The starting design is a nanobody that sits against a mostly helical patch on a bacterial carrier domain-containing protein.

Target sequence: MTSTEHEKTQRDEQARAAISELLARIAPGNDLDAIPPDADLRTELDLDSMDFLGFVVGLDDKVGVAVPEEDYPKLTTMRGAVEYVASHLPGPR

Starting nanobody: QVQLVESGGGLVQAGASLRLSCAASGSLTLDDVVLMGWYRQAPGKQRELVAAILKALGLINYADSVKGRFTISRDRAKNMVYLQMNSLKPEDTAVYYCNFFYTRGGRLLQSWGQGTQVTVSS

Modelled complex:
Amino acid sequence: MTSTEHEKTQRDEQARAAISELLARIAPGNDLDAIPPDADLRTELDLDSMDFLGFVVGLDDKVGVAVPEEDYPKLTTMRGAVEYVASHLPGPR
Amino acid sequence: QVQLVESGGGLVQAGASLRLSCAASGSLTLDDVVLMGWYRQAPGKQRELVAAILKALGLINYADSVKGRFTISRDRAKNMVYLQMNSLKPEDTAVYYCNFFYTRGGRLLQSWGQGTQVTVSS
Repeated sequence: MTSTEHEKTQRDEQARAAISELLARIAPGNDLDAIPPDADLRTELDLDSMDFLGFVVGLDDKVGVAVPEEDYPKLTTMRGAVEYVASHLPGPR
Repeated sequence: QVQLVESGGGLVQAGASLRLSCAASGSLTLDDVVLMGWYRQAPGKQRELVAAILKALGLINYADSVKGRFTISRDRAKNMVYLQMNSLKPEDTAVYYCNFFYTRGGRLLQSWGQGTQVTVSS
């Protein structure tokens, strides 16, 4: 594994952990690992408008990723959310 | 910075309808508004969400107590939000507040209106 591949894997793991923690708090009682990566999180988790906004705000609070409104559609699946967050994480600390 | 003004409240009898309106004043653009909503607060109660729209996804939610009776809508050109309240009940009596979530300088901010009283007599 090259250094660049290692950094991408670390960002993917960090992104998924943050997303999973937020969604578990927002929509408790759901098995996040059972959700297909391309399934609509809003339907799978019964997210209302305030839940989704809380998810976006939570990403900024938890990992410093500020999501502009135009990018919200990219966060409606687990795959999309992980890819978005991983690509926007600040560098290693 | 952004001020919201509610209108359309009043005293009505049970079973009547009212339409609340919310207008932004000051500097506000449609591109900055993220979520638009209505809250209400009855005397001695906590403020509760009545209805909200998340603009980007068109995601709408209603409190269970108002589903089928209230409809939130917006006029995108005017930055106006409406709450159509049908089949009003005495338990709908409250001060109704308009609330916008909007972005300014990369930060998500809230603005609240001063509220409009809705009183439903039996």

Numbering runs sequentially along each chain, with no antibody scheme. The binder's CDR2 makes most of the contacts, reaching target Asp48, Ser49, Phe52, Glu69 and Tyr72, while CDR1 and CDR3 cover target Met50 and Leu53. All structures and binding effects here are computed predictions, not experimental results. Each mutant is made from, and compared with, the best design so far, called the template.

## Position 60

Binder Ile60 has no consistent contact with the target. What does I60T do?

The mutant scores below the template. Thr60 grazes target Asp48 and Ser49, and binder Asn61 gains a hydrogen bond to Asp48, so the contacts do not explain the loss.

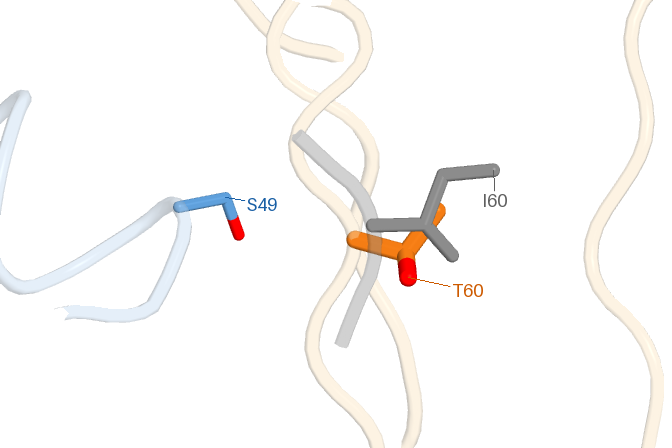
I60T beside target Ser49, with the old side chain gray, the new one orange and the target blue. Each close-up shows one of several predicted models, with close polar atoms joined by dashes; the text counts only contacts that most of the models share.

## Four nonpolar positions

Binder Val34, Leu54 and Leu57 all meet target Tyr72, the leucines also meet Phe52, and binder Phe101 covers target Met50 and Leu53. How does V34L+L54G+L57E+F101L fare?

It scores far below the template, with no reliable binding position. Removing one leucine side chain and placing a charge near aromatic rings could both be costly, but the swaps cannot be separated.

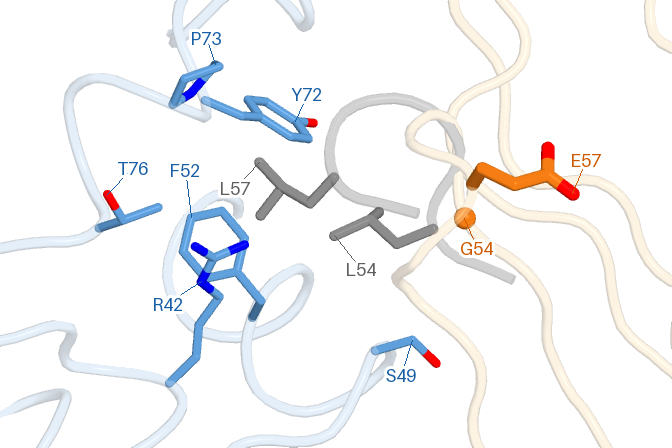
L57E and L54G overlaid on the template's pose, near target Phe52, Tyr72 and Pro73.

## Positions 55 and 59

Binder Lys55 forms a salt bridge with target Glu69, and binder Leu59 rests against target Asp48 and Ser49. What follows from K55R+L59K?

The predicted loss is large, and the docking becomes uncertain. Arginine keeps the charge at 55, so suspicion falls more on Lys59, which may be repelled by nearby target Arg42.

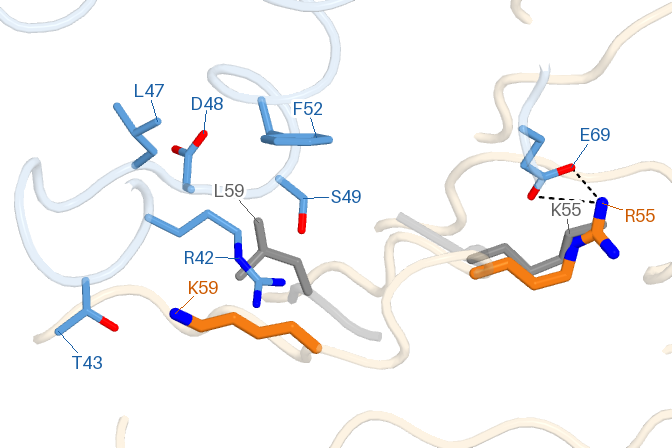
L59K and K55R with target Arg42, Asp48, Ser49 and Glu69.

## Position 56

Binder Ala56 touches target Glu69 and Tyr72 and hydrogen-bonds to Glu69 through its backbone. What is the effect of A56P?

It is predicted to weaken binding. Pro56 keeps both contacts but has no backbone NH to donate. The lost hydrogen bond probably outweighs new ones from binder Leu59 and Asn61 to target Ser49.

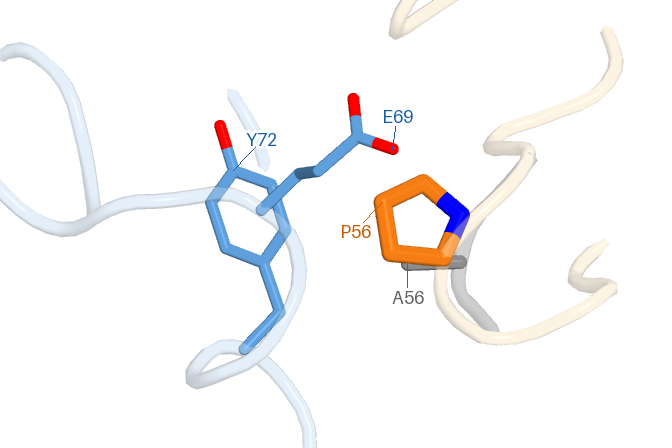
A56P next to target Glu69 and Tyr72.

## Three leucines and an asparagine

Binder Leu35, Leu59 and Asn61 surround target Ser49, while binder Leu57 lies against target Phe52, Tyr72, Pro73 and Thr76. What happens with L35V+L57D+L59I+N61L?

The modelled interface deteriorates sharply, leaving no credible pose. Aspartate at 57 seems ill suited to its largely nonpolar surroundings, though any of the swaps may contribute.

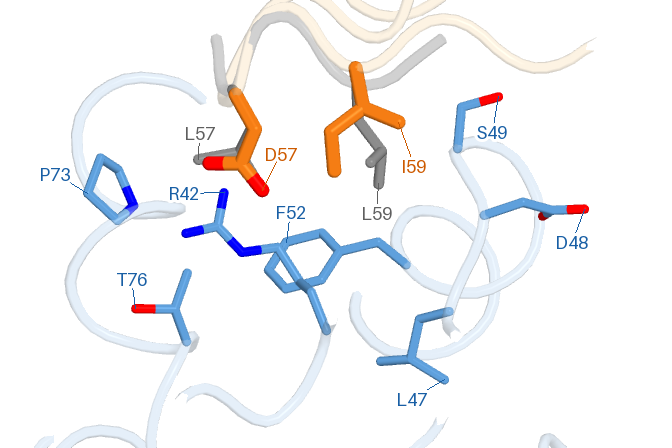
L57D and L59I overlaid on the template's pose, near target Asp48, Ser49, Phe52 and Pro73.

## Positions 60 and 101

Binder Ile60 makes no regular contact, whereas Phe101 covers target Met50 and Leu53. How does I60T+F101Y compare?

It scores about level with the template and is not kept. Thr60 forms a backbone-to-backbone hydrogen bond with target Ser49, binder Asn61 loses its bond to that serine, and Tyr101 contacts only Leu53. Since I60T alone is a predicted loss, tyrosine appears to compensate here.

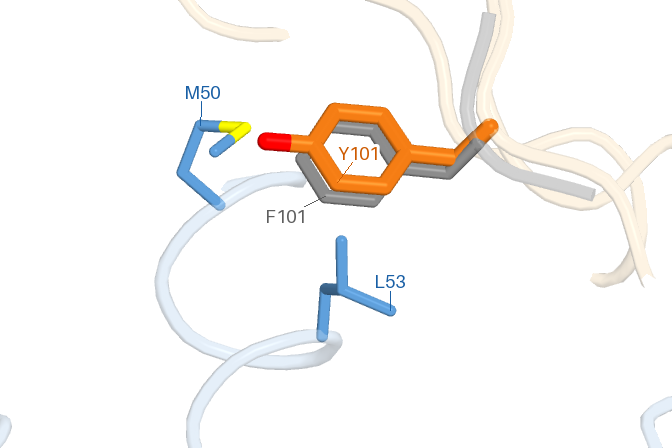
F101Y beside target Met50 and Leu53.

## CDR2 and position 108

Binder Ala52 skims target Ser49, Leu54 meets target Phe52 and Tyr72, Ala56 bonds to target Glu69, and Leu108 touches target Leu53. What does A52P+L54R+A56G+L108I give?

It gives a much poorer predicted binder with no dependable placement. Arginine may fit badly against the aromatic rings, and proline and glycine may reshape CDR2.

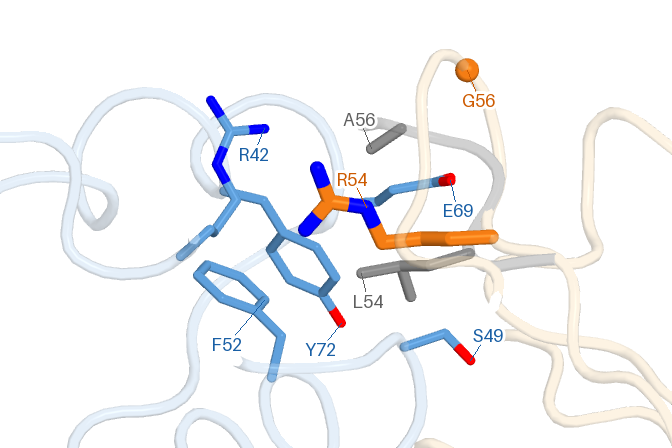
L54R and A56G overlaid on the template's pose, near target Phe52, Glu69 and Tyr72.

## Position 33

Binder Val33 only brushes target Glu69. What comes of V33Y?

The mutant scores above the template and replaces it. Tyr33 is just as peripheral, so the effect is probably indirect. Binder Val34 now reaches target Leu53 as Phe101 leaves it, and binder Leu59 and Asn61 gain hydrogen bonds to target Ser49.

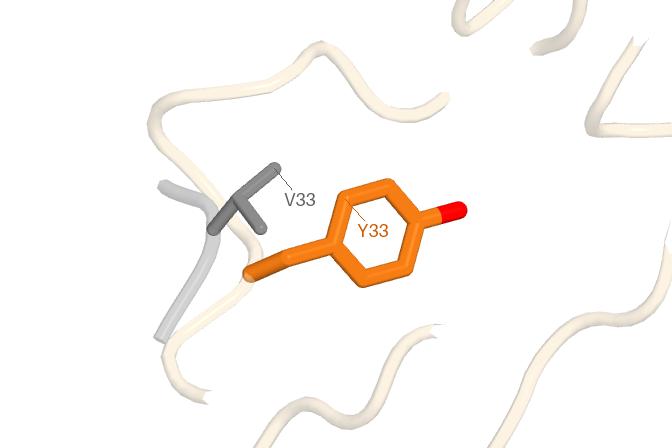
V33Y, with no target residue close enough to be drawn.

## Positions 33 and 54

Binder Tyr33 lies at the edge of target Glu69, and Leu54 fits against target Ser49, Phe52 and Tyr72. How does Y33H+L54F do?

It is predicted to weaken binding greatly, and no pose is trustworthy. Phenylalanine may be too bulky for the space at 54, although histidine could share the blame.

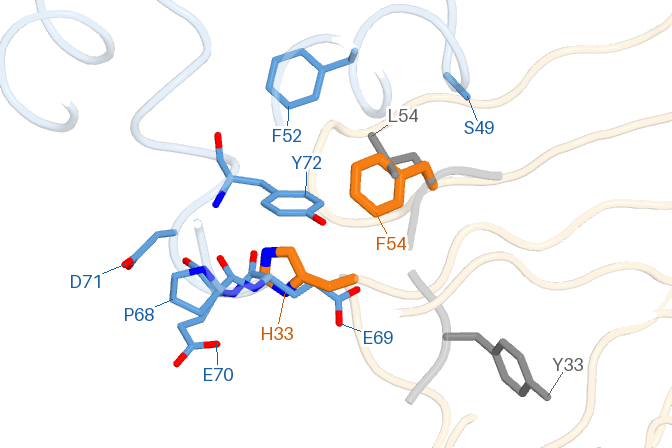
L54F and Y33H overlaid on the template's pose, near target Phe52, Glu69 and Tyr72.

## Position 59

Binder Leu59 leans on target Asp48 and Ser49, with a backbone hydrogen bond to the latter. What does L59S change?

The result is a large predicted loss. Ser59 makes only glancing contact with target Arg42 and Ser49, and binder Gly106 loses a backbone bond to target Asp60. Leucine's nonpolar bulk probably helps seat the loop.

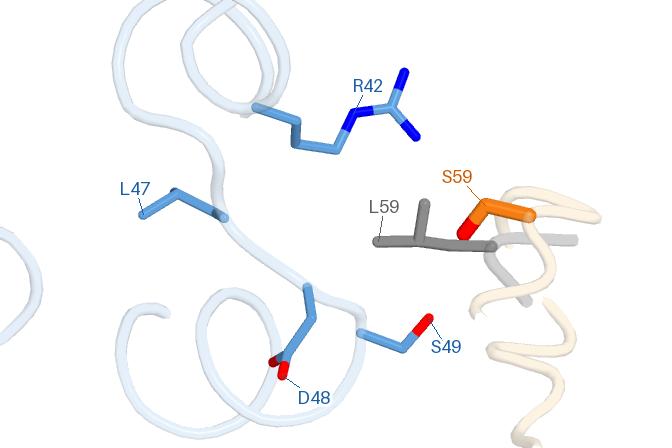
L59S among target Arg42, Leu47, Asp48 and Ser49.

## Serine at 33

Binder Tyr33 has just a slight contact with target Glu69. What is the outcome of Y33S?

The mutant scores far below the template. Ser33 still brushes Glu69, but binder Val34 loses Glu69, Leu54 loses target Tyr72, and Leu59 loses its bond to target Ser49. Position 33 may support the binding loops, which valine and tyrosine do better than small, polar serine.

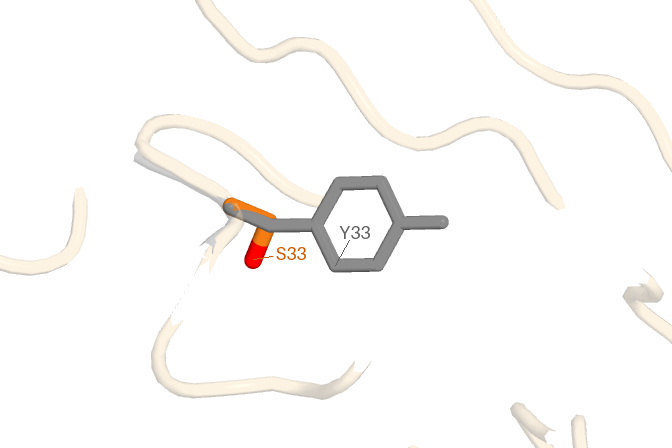
Y33S, with no target residue near enough to show.

## CDR2 and position 106

Binder Ile53 grazes target Ser49, Asn61 bonds to it, Leu57 contacts target Arg42, Phe52, Tyr72, Pro73 and Thr76, and Gly106 bonds to target Asp60. How does I53V+L57Y+N61D+G106P fare?

The modelled interface deteriorates badly. The binder shifts, none of the new residues holds a contact, and binder Leu54 and Ala56 lose interactions too. Tyr57 may be too large, or Asp61 repelled by target Asp48.

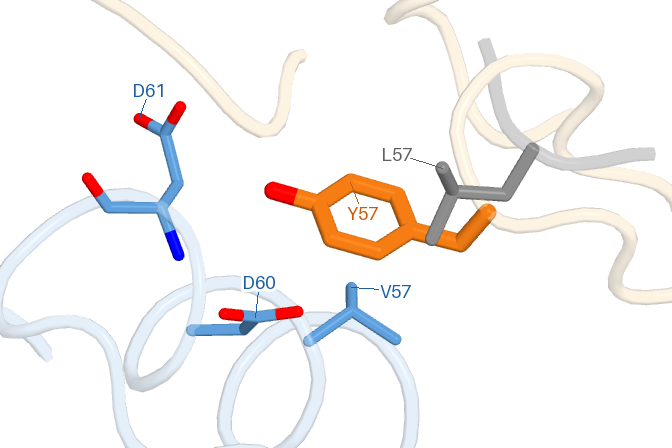
L57Y with target Val57, Asp60 and Asp61, the old binder overlaid on the new pose.

## Position 107

Binder Arg107 lightly touches target Val57. What does R107L do?

Predicted binding is essentially unchanged, and the template stays. Leu107 finds no lasting contact, and binder Leu59 loses its bond to target Ser49. The side chain at 107 seems to contribute little.

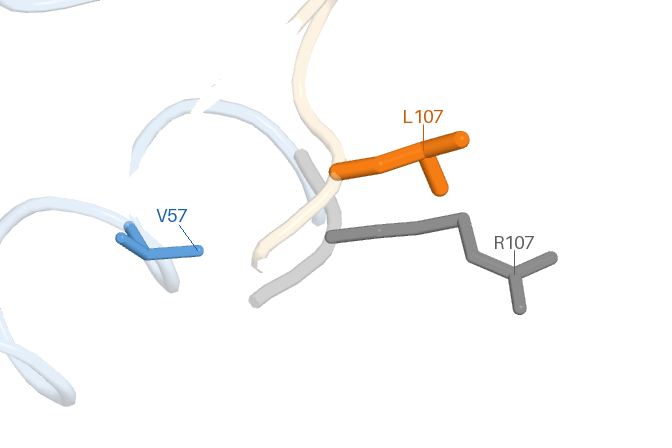
R107L near target Val57.

## Positions 55 and 106

Binder Lys55 pairs with target Glu69, and Gly106 bonds to target Asp60. What follows from K55P+G106F?

This is a far poorer predicted binder. Pro55 loses touch with the target, and binder Ala56 loses its bond to Glu69, perhaps because proline distorts the loop. New contacts, including Phe106 against target Ala66 and a backbone bond from binder Leu57 to target Arg42, do not appear to compensate.

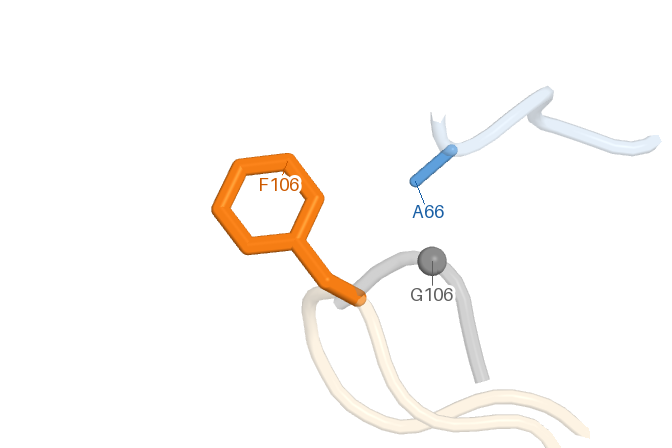
G106F beside target Ala66, the old binder overlaid on the new pose.

## Positions 61 and 101

Binder Asn61 touches target Asp48 and hydrogen-bonds to Ser49, while Phe101 rests on target Met50. What is the effect of N61G+F101Y?

The pair is predicted to strengthen binding and becomes the template. Binder Gly61 and Ala52 bond to Ser49 through their backbones, and Tyr101 covers target Met50 and Leu53. Binder Leu59 gains target Arg42 and Phe52, though it and Gly106 lose their backbone bonds. Removing the asparagine side chain may let CDR2 settle closer, but neither swap is isolated.

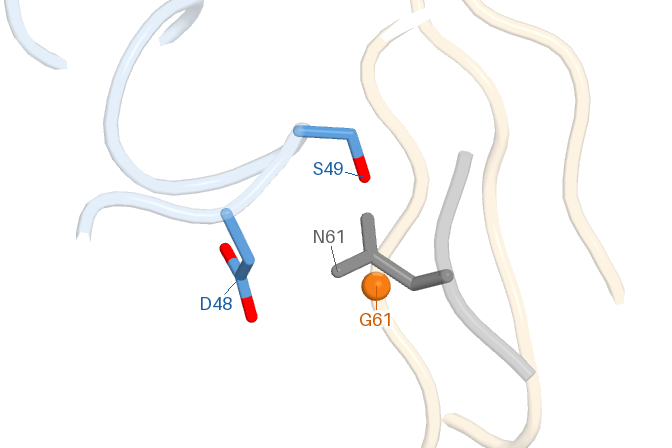
N61G beside target Asp48 and Ser49.

## Across three loops

Binder Tyr33 brushes target Glu69, Leu54 meets target Ser49, Phe52, Leu53 and Tyr72, Ile60 skims target Asp48 and Ser49, and Arg107 has no stable partner. What does Y33V+L54V+I60T+R107T give?

The modelled interface improves, and all four swaps carry forward. Val54 keeps every contact except Leu53, Thr60 bonds backbone to backbone with Ser49, and binder Val34 gains Tyr72. Val33 and Thr107 remain peripheral. The gain comes although binder Lys55 loses its salt bridge and Leu108 its contacts. A closer fit around Ser49 is one possible reason. Since I60T alone scores below the starting design, its value may depend on its neighbours.

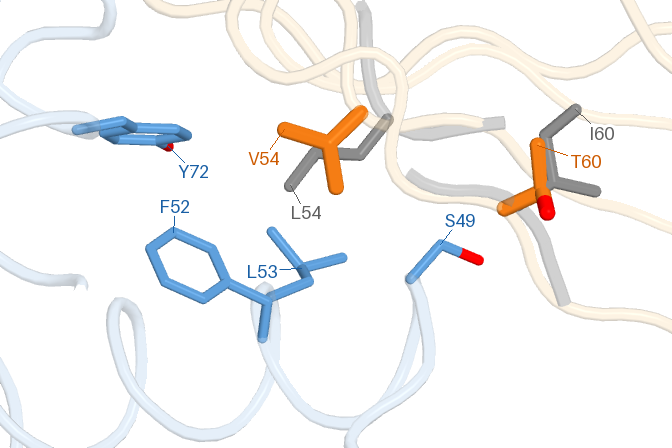
L54V and I60T with target Ser49, Phe52, Leu53 and Tyr72.

## Position 101

Binder Tyr101 lies against target Leu53. How does Y101F compare?

The two score about the same, so tyrosine stays. Phe101 makes the same contact, suggesting that the hydroxyl is dispensable here and hinting that N61G supplies much of the earlier pair's gain.

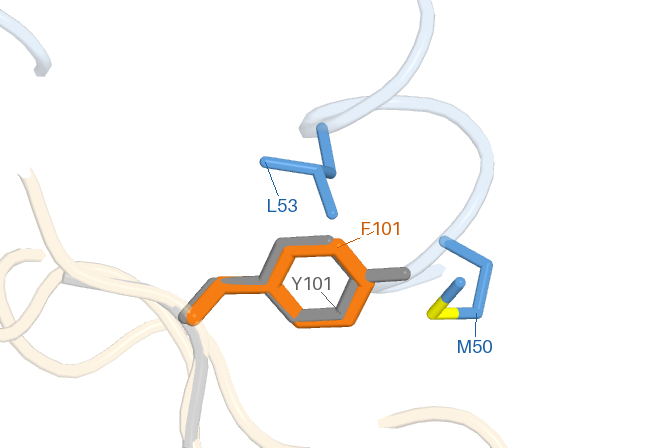
Y101F near target Met50 and Leu53.

## What the target wants

The best design carries L54V+I60T+N61G+F101Y+R107T, with position 33 back at valine. It scores far above the start, and its interface is predicted with confidence.

Final sequence: QVQLVESGGGLVQAGASLRLSCAASGSLTLDDVVLMGWYRQAPGKQRELVAAIVKALGLTGYADSVKGRFTISRDRAKNMVYLQMNSLKPEDTAVYYCNFYYTRGGTLLQSWGQGTQVTVSS

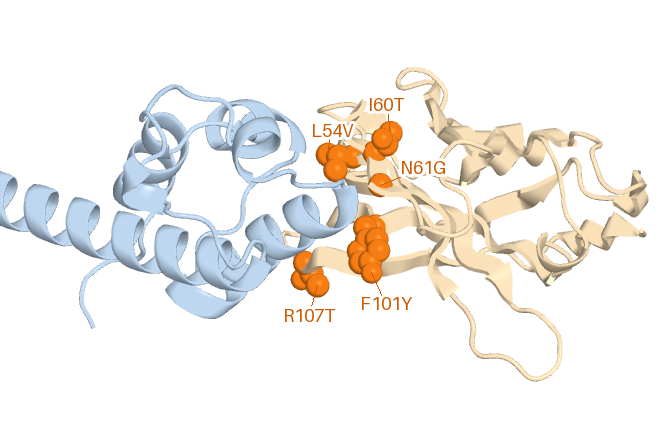
The final complex, with the target pale blue, the binder pale orange and side chains that differ from the start as orange spheres.

The predictions favor an interface centred on CDR2, with aliphatic side chains against target Phe52 and Tyr72: valine or leucine at binder position 54, and leucine at 57 and 59. Binder Val34 adds to the Tyr72 contact, Leu35 covers target Met50 and Leu53, and either phenylalanine or tyrosine at 101 suits Leu53.

The favored hydrogen bonds come from the binder's backbone, with Ala52, Thr60 and Gly61 gathered around target Ser49 and Ala56 holding target Glu69. Binder Lys55 stays against Glu69, but its salt bridge appears optional. Position 33 accepts valine or tyrosine, and 107 seems tolerant.

The predictions argue against serine at binder positions 33 and 59 and proline at 56. Charges or aromatic rings at 54 and 57, lysine at 59 and proline at 55 also look unfavorable, though that evidence comes only from mutants with several swaps.